The target is a MaoC-like domain-containing protein from Alphaproteobacteria.

Target sequence: MGRLLIEGIPFHVDTMGGYVGKPIGESDWMPVDQDRIDLFSEATEDRNPLHVDPAWAAANGPFGSTIAHGFLTLSLLSHLSRSGELQPDGVDYGINLGFERIRFLAPVAVGDRIKLRVTLAEIKPRGAGKWQYKLRCTVITEKTGKTALSAIWLVLFVSAARAGEDGRPFG

Starting minibinder: MKEYEDMYASIAKFGPKGIRALYDVISEGMEADDDFDSDDATAAAKARGMTDFEVEVFFKYILQ

Here is the predicted structure of the unmutated complex.
Amino acid sequence: MGRLLIEGIPFHVDTMGGYVGKPIGESDWMPVDQDRIDLFSEATEDRNPLHVDPAWAAANGPFGSTIAHGFLTLSLLSHLSRSGELQPDGVDYGINLGFERIRFLAPVAVGDRIKLRVTLAEIKPRGAGKWQYKLRCTVITEKTGKTALSAIWLVLFVSAARAGEDGRPFG
Amino acid sequence: MKEYEDMYASIAKFGPKGIRALYDVISEGMEADDDFDSDDATAAAKARGMTDFEVEVFFKYILQ
Repeated sequence: MGRLLIEGIPFHVDTMGGYVGKPIGESDWMPVDQDRIDLFSEATEDRNPLHVDPAWAAANGPFGSTIAHGFLTLSLLSHLSRSGELQPDGVDYGINLGFERIRFLAPVAVGDRIKLRVTLAEIKPRGAGKWQYKLRCTVITEKTGKTALSAIWLVLFVSAARAGEDGRPFG
Repeated sequence: MKEYEDMYASIAKFGPKGIRALYDVISEGMEADDDFDSDDATAAAKARGMTDFEVEVFFKYILQ
């Protein structure tokens, strides 16, 4: 749970180069219950009974229960990355730039728990207090240990204080 | 809804276990091979006796 620290290498934007190619952290386990799935169904208008009809899913579906939407699992990356404290020190925030790849690999059954694991694949300095991170993400389920989702997530980390490093300080 | 009822009825002959077995083959293929794509998934479905329409229903309603 939390950052996977390497001795002698601070978890700081100036030293994260030492973490490239390495696992950098993981979240706590998070339950995915029917109430959450139902809220996501309403927000997205995806009312497939595979997600929202427990009696039908148990009797007729291939998974023995309802399952989370794949997109719900994806949408939880933002929360899981924050709860795992995966933002390096020395930056103020991260901007979600998008994904190079997303794979939906296994179901998340209702009542199961999920955890995010992250490897830092690449850092691309952008100048002016900006660094583009490439994060190799996996979401695993507790009940089976299977990978529900894998993704390559692009996040731009920003330090407002360093926006003027090549000139005036950003205010 | 009638749409979901009609679509799930169209593949009901494969049963929950048959649909799960196909899902598992596709899941395992995708995890083992970064190049596993929809053509591979279609081939797996057709090997289990699905028509083109049934494959479409599987992709649209089961792979969620």

Every structure and binding outcome here is a computer prediction, not a measurement.

## Step 1: Y4E, R20Y

The binder's Y4, in a loop, lies against target R47, N48 and P49 and hydrogen-bonds to the N48 backbone. Its R20, on helix 2, rests on target P62 and F63. Assuming the binder acquires Y4E and R20Y, the complex is predicted to be far less stable, with no reliable bound arrangement. Two separate patches change at once, so either edit could be responsible. The starting design remains the parent, the best so far and the basis for the next edits.

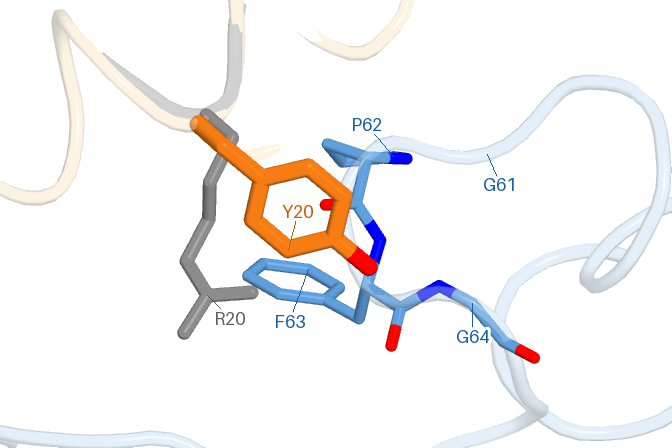
R20Y, overlaid on the parent's pose near P62 and F63, with the old side chain gray, the new one orange and target residues blue. Here and below, any dashes link polar atoms that lie close in one sampled model; only those that persist from model to model count as bonds in the text.

## Step 2: I19T, R20H, D34E, Y61W

Binder I19 and R20 cover target P62, while D34 and Y61 use their backbones to hydrogen-bond to target R101 and N48, respectively. With these four edits, the binder's predicted hold loosens greatly, and its placement becomes uncertain. Shorter, polar threonine and histidine may cover the proline poorly, but no edit is isolated. All are dropped.

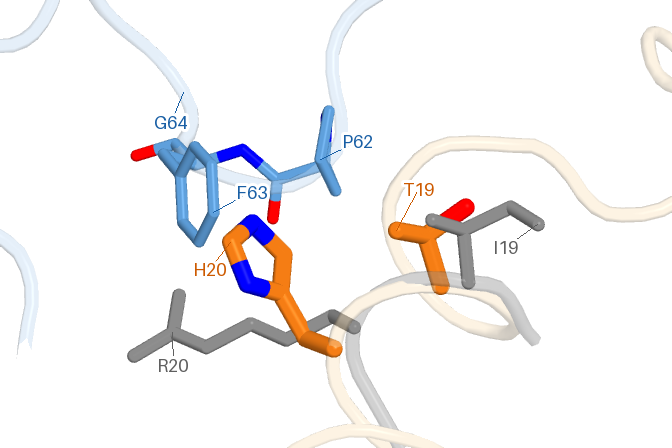
R20H and I19T, overlaid on the parent's pose beside target P62 and F63.

## Step 3: Y8L, E31D

Y8, on binder helix 1, hydrogen-bonds to target N48 and packs against N48, P49 and W56. Binder E31 grazes target L105 and T147. The mutant's predicted binding is diminished, so the parent stays.

L8 still meets target P49 and W56 but loses N48, and D31 only brushes R103 and L105. Binder Y4 also loses its hydrogen bond, and E5 approaches the like-charged target D53. A weaker grip around N48 is the likely cost.

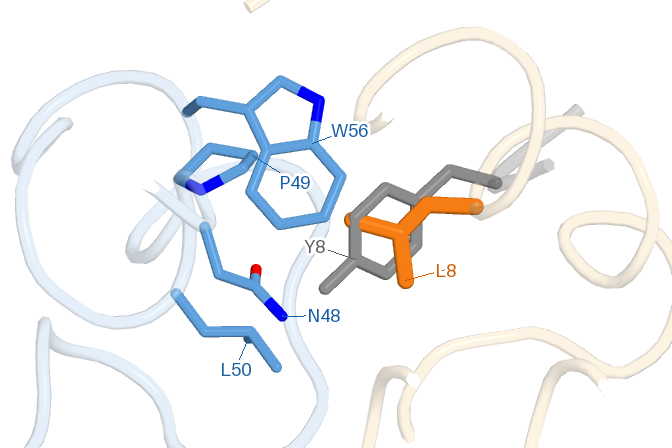
Y8L beside target N48, P49, L50 and W56.

## Step 4: R20A, D34G

These edits trim the binder side chains lying on target P62 and F63 (R20) and on R101 (D34). Assuming both are made, the modelled complex is much less stable and has no dependable geometry. Alanine probably leaves the target's rings exposed, and glycine may make the binder's loop too flexible. Neither is kept.

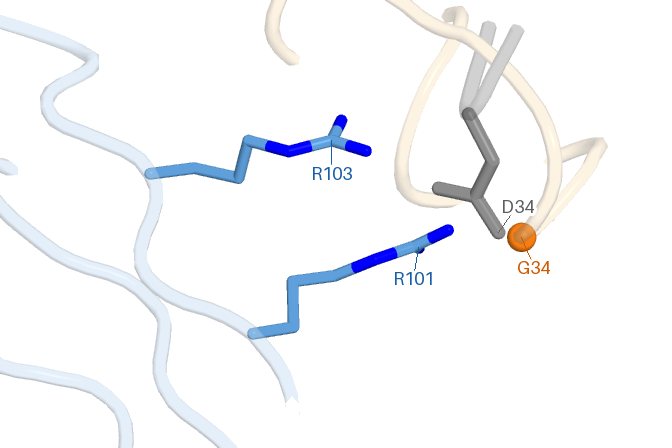
D34G near target R101 and R103.

## Step 5: E28D, E31D, Y61D

On binder helix 2, E28 has no lasting target contact and E31 skims target L105 and T147. Y61, on helix 4, bonds through its backbone to target N48. With aspartate at all three, the predicted hold loosens sharply. No trustworthy pose emerges, and these light contacts do not explain the loss. The parent is unchanged.

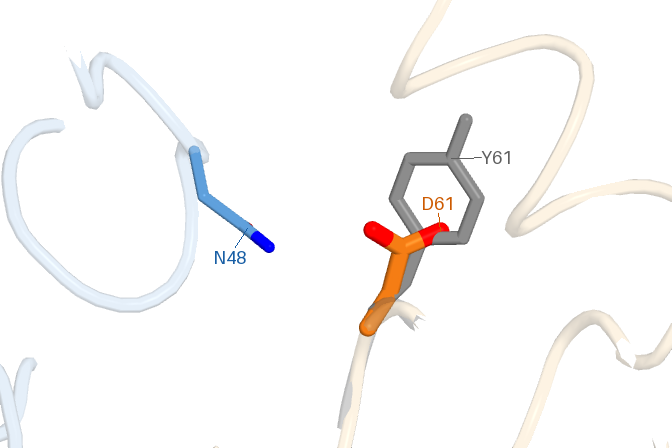
Y61D near target N48.

## Step 6: Y4N, Y61L

Both binder tyrosines hydrogen-bond to target N48, and Y4 also lies across R47 and P49. This mutant is predicted to bind less well and is set aside. L61 keeps the backbone bond, whereas N4 hardly reaches the target. That points to position 4, where asparagine seems too small to replace the ring.

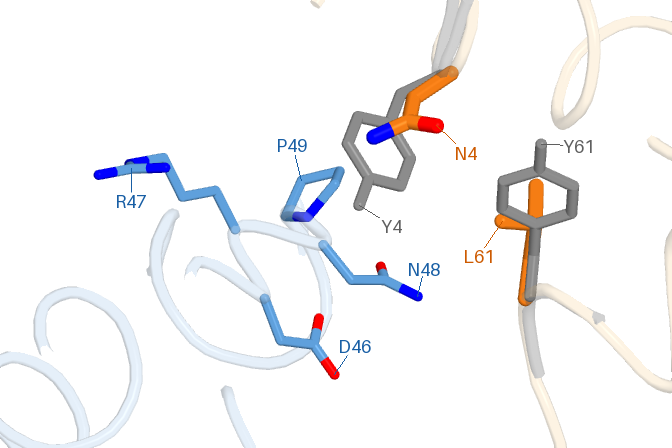
Y4N and Y61L beside target R47, N48 and P49.

## Step 7: Y4F, Y8F

These edits remove the hydroxyls from the binder tyrosines that hydrogen-bond to target N48 and flank P49. Assuming the binder acquires both, the complex is predicted to be less stable, so the parent stays.

F4 keeps its packing, and F8 sits on target P49, L50 and W56, but neither bonds to N48. Rings alone appear insufficient, though this step cannot tell which hydroxyl matters more.

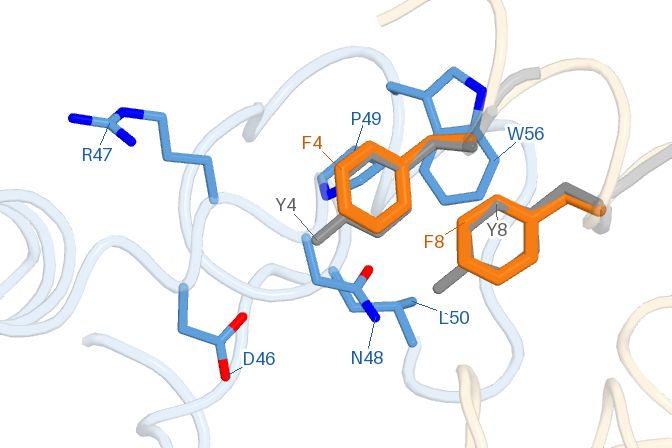
Y4F and Y8F among target R47, N48, P49, L50 and W56.

## Step 8: E28D, E31D, A44T

Binder E28 and A44 (helix 3) make no steady target contact, and E31 lightly touches target L105 and T147. Provided all three edits are present, the predicted hold tightens. This becomes the parent.

D28 forms a salt bridge with target K146, D31 settles against L105, and T44 stays off the interface. Elsewhere, binder M7 gains packing on target W56, S27 on L105, and the D33 backbone bonds to R103. The shorter acids may seat helix 2 more closely. Yet both also appear in step 5, so their effect seems to depend on the accompanying edits.

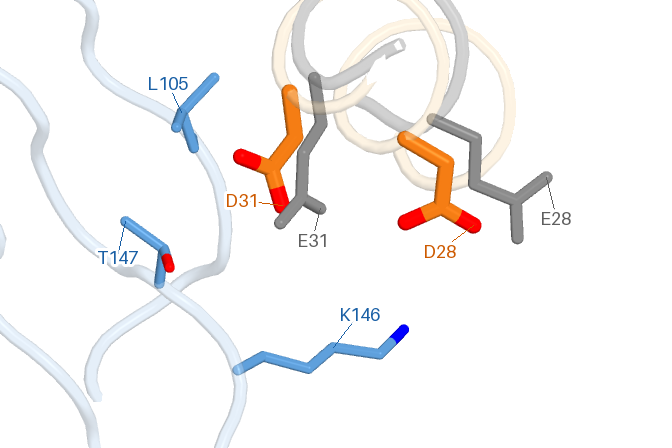
E31D and E28D near target L105, K146 and T147.

## Step 9: T51N, Y61D

Binder T51 sits in a loop without a regular target partner, and Y61 bonds to target N48. In this mutant, predicted binding is roughly preserved, and the parent stays. N51 finds no partner, and D61 keeps the bond. Because that bond comes from the binder's backbone, the ring is probably dispensable here.

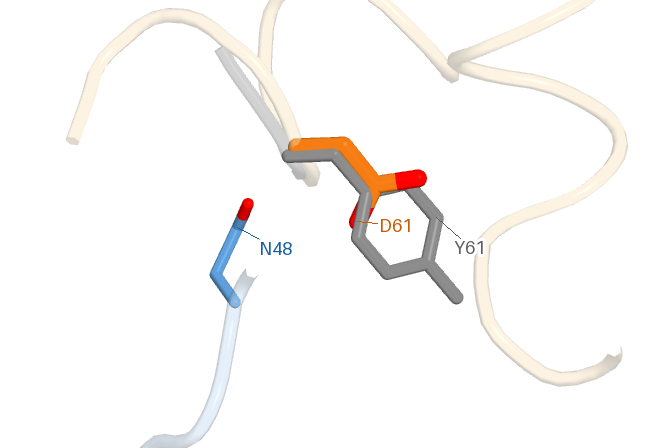
Y61D beside target N48.

## Step 10: R20F, Q64T

Binder R20 lies over target P62 and F63, and the terminal Q64 shares a backbone hydrogen bond with target G70. Assuming these edits, the complex is expected to be far less stable, with no convincing placement. A rigid ring may not substitute for arginine's long, flexible chain, but Q64T could also be responsible. Both are discarded.

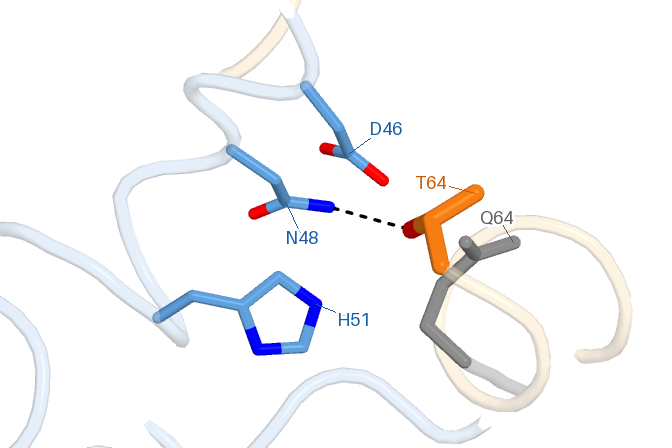
Q64T near target D46, N48 and H51.

## Step 11: Y4F, I11L, D28Q

Binder Y4 grips target R47 through P49, I11 leans on W56, and D28 pairs with K146. With all three edits, the modelled hold loosens greatly and the binder's position is unresolved. Losing a hydroxyl and a charge together plausibly weakens separate anchors, and leucine's different branching may contribute. The parent stands.

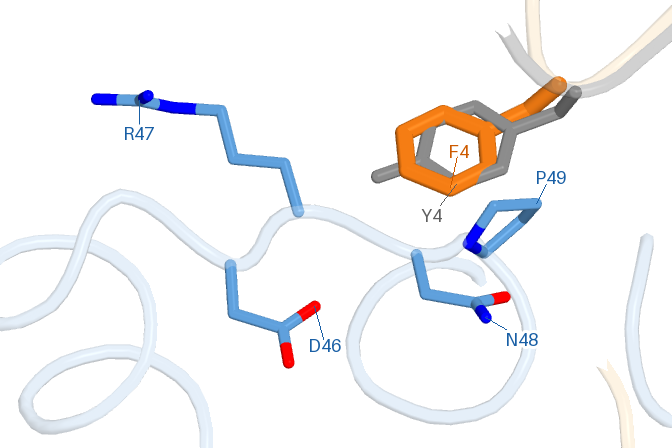
Y4F near target R47, N48 and P49.

## Step 12: S10L, A12K, D34E, Y61D

S10 and A12, on binder helix 1, have no persistent target contact. Binder D34 now forms a salt bridge with target R101 and backbone bonds with R101 and R103, while Y61 bonds to N48. The mutant's predicted binding is enhanced, and it becomes the parent.

E34 pairs with both target R101 and R136, keeping the backbone bond to R103. D61 retains its bond, and L10 and K12 remain off the interface. Glutamate's extra reach plausibly helps, although it is not tested alone and does not rescue the step 2 combination.

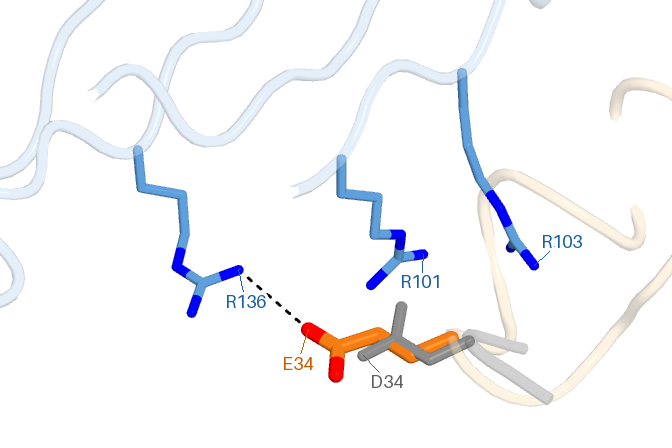
D34E among target R101, R103 and R136.

## Step 13: D35Y, D37F

These aspartates in the binder's loop only graze target R103. Assuming both become aromatic, the complex is predicted to be much less stable, so neither edit is kept.

Neither ring finds a steady partner. Binder D33 gains a salt bridge with target R101, but S27 loses its packing on L105 and its bonds to the L105 and A106 backbones. The acids may help shape the loop or complement the nearby arginines, so replacing them could unseat helix 2.

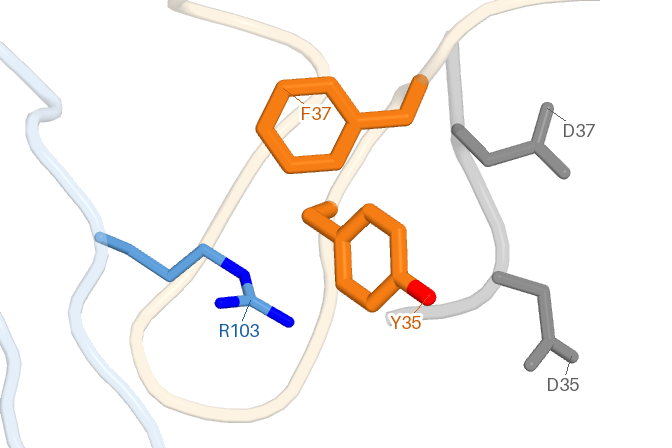
D35Y and D37F near target R103, with the old binder overlaid on the new pose.

## Step 14: M7Y, Y8V, F36E

Binder M7 nestles against target P49, L50 and W56. Y8 now simply packs on P49 and W56, and F36 bonds through its backbone to R103. With these edits, the predicted hold loosens severely, leaving no credible pose. Tyrosine may crowd the patch while valine underfills it, and F36E may disturb the binder's loop. The parent stays.

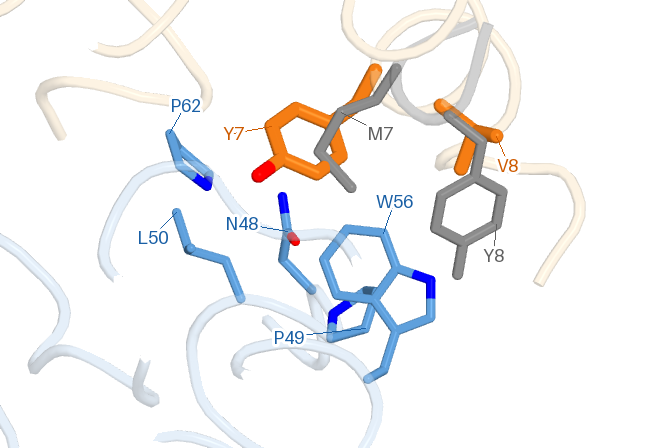
M7Y and Y8V near target P49, L50 and W56.

## Step 15: R20E, E34L, I62T

Binder R20 covers target P62 and F63, E34 pairs with R101 and R136, and I62 brushes L50 and F63. This mutant's predicted binding is greatly diminished, and its docking is uncertain. Leucine cannot form salt bridges, and glutamate and threonine offer less nonpolar surface, so all three could contribute. None is carried forward.

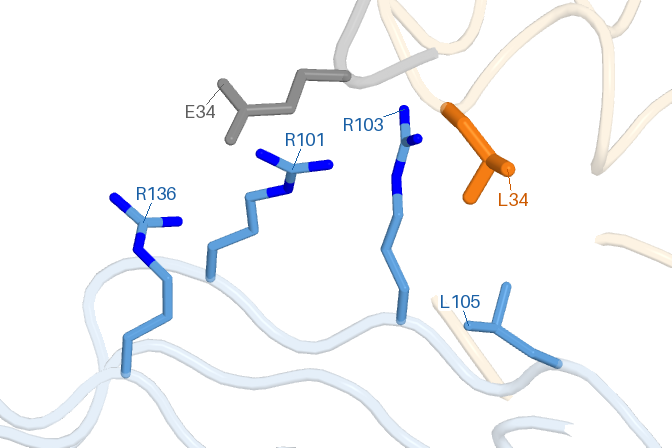
E34L, overlaid on the parent's pose near target R101, R103 and R136.

## Step 16: I19V, D28N, E34M, Q64N

Binder I19 rests on target P62, D28 pairs with K146, E34 pairs with R101 and R136, and Q64 bonds to the G70 backbone. Assuming all four edits, the modelled complex is far less stable and has no well-defined pose. Neutralizing both acids is a likely cause, though the shorter side chains at 19 and 64 may matter too. The parent stays.

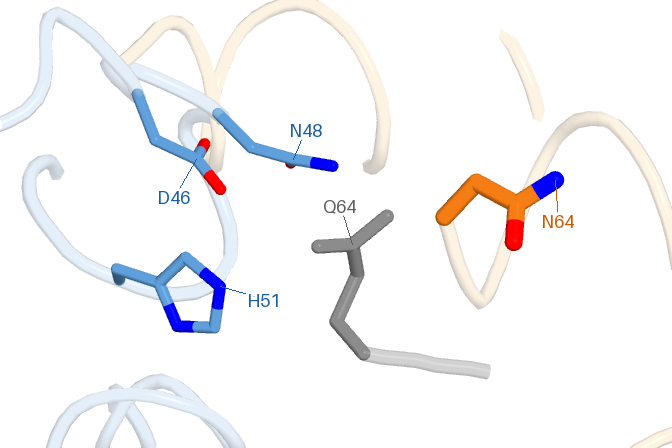
Q64N, overlaid on the parent's pose near target D46, N48 and H51.

## Step 17: D6P, F59K

Neither D6, on binder helix 1, nor F59, on helix 4, has a steady target contact. Provided both edits are present, the predicted hold tightens, and both are kept.

P6 and K59 also stay off the interface, but binder I62 now packs on target F63. The effect is presumably indirect, perhaps through proline stiffening the start of helix 1. The contacts do not settle it.

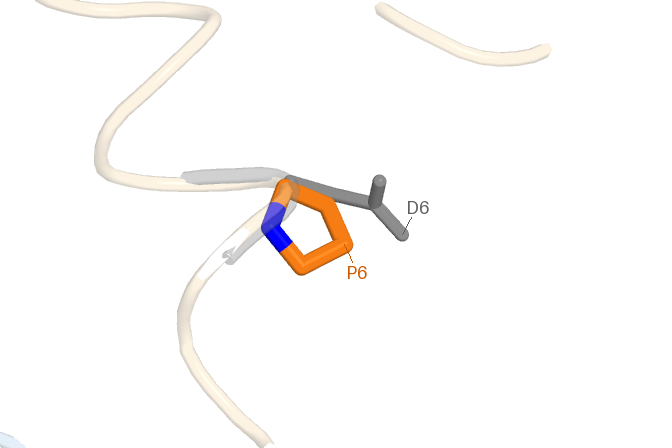
D6P, with no target residue close enough to be drawn.

## What the target wants

The best design comes from step 17 and is predicted to bind far better than the start. It carries D6P, S10L, A12K, E28D, E31D, D34E, A44T, F59K and Y61D.

Final sequence: MKEYEPMYALIKKFGPKGIRALYDVISDGMDADEDFDSDDATATAKARGMTDFEVEVFKKDILQ

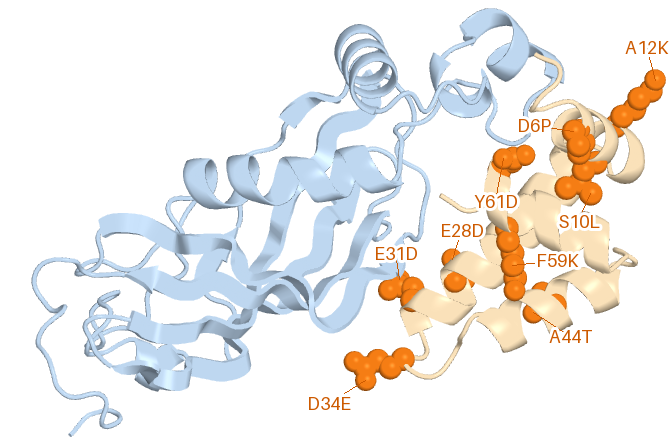
The final complex, with the target pale blue, the binder pale orange and side chains that differ from the start as orange spheres.

Around target R47 through L50 and W56, the predictions favor tyrosines at binder positions 4 and 8, supported by nonpolar M7 and I11. Y4 supplies both packing and a hydrogen bond to the N48 backbone. Binder position 61 meets N48 through its own backbone and can tolerate losing its ring.

Target P62 and F63 appear to want broad side-chain cover, shared among binder I19, R20, Y23 and I62. Every variant replacing R20 is predicted to bind far worse, though always alongside other edits.

Along target R101 through A106, the favored design hydrogen-bonds through binder Y23 and S27 and the backbones of 30, 33, 34 and 36, while M30 and D31 pack on L105. Acids suit the nearby positive charges, with binder D28 pairing with target K146 and E34 with R136.

Since edits always come in groups, single-position advice remains an inference. The predictions argue against neutralizing those acids, putting aromatics at binder 35 and 37, removing both tyrosine hydroxyls near target N48, or shrinking the side chains that cover target P49, W56 and P62.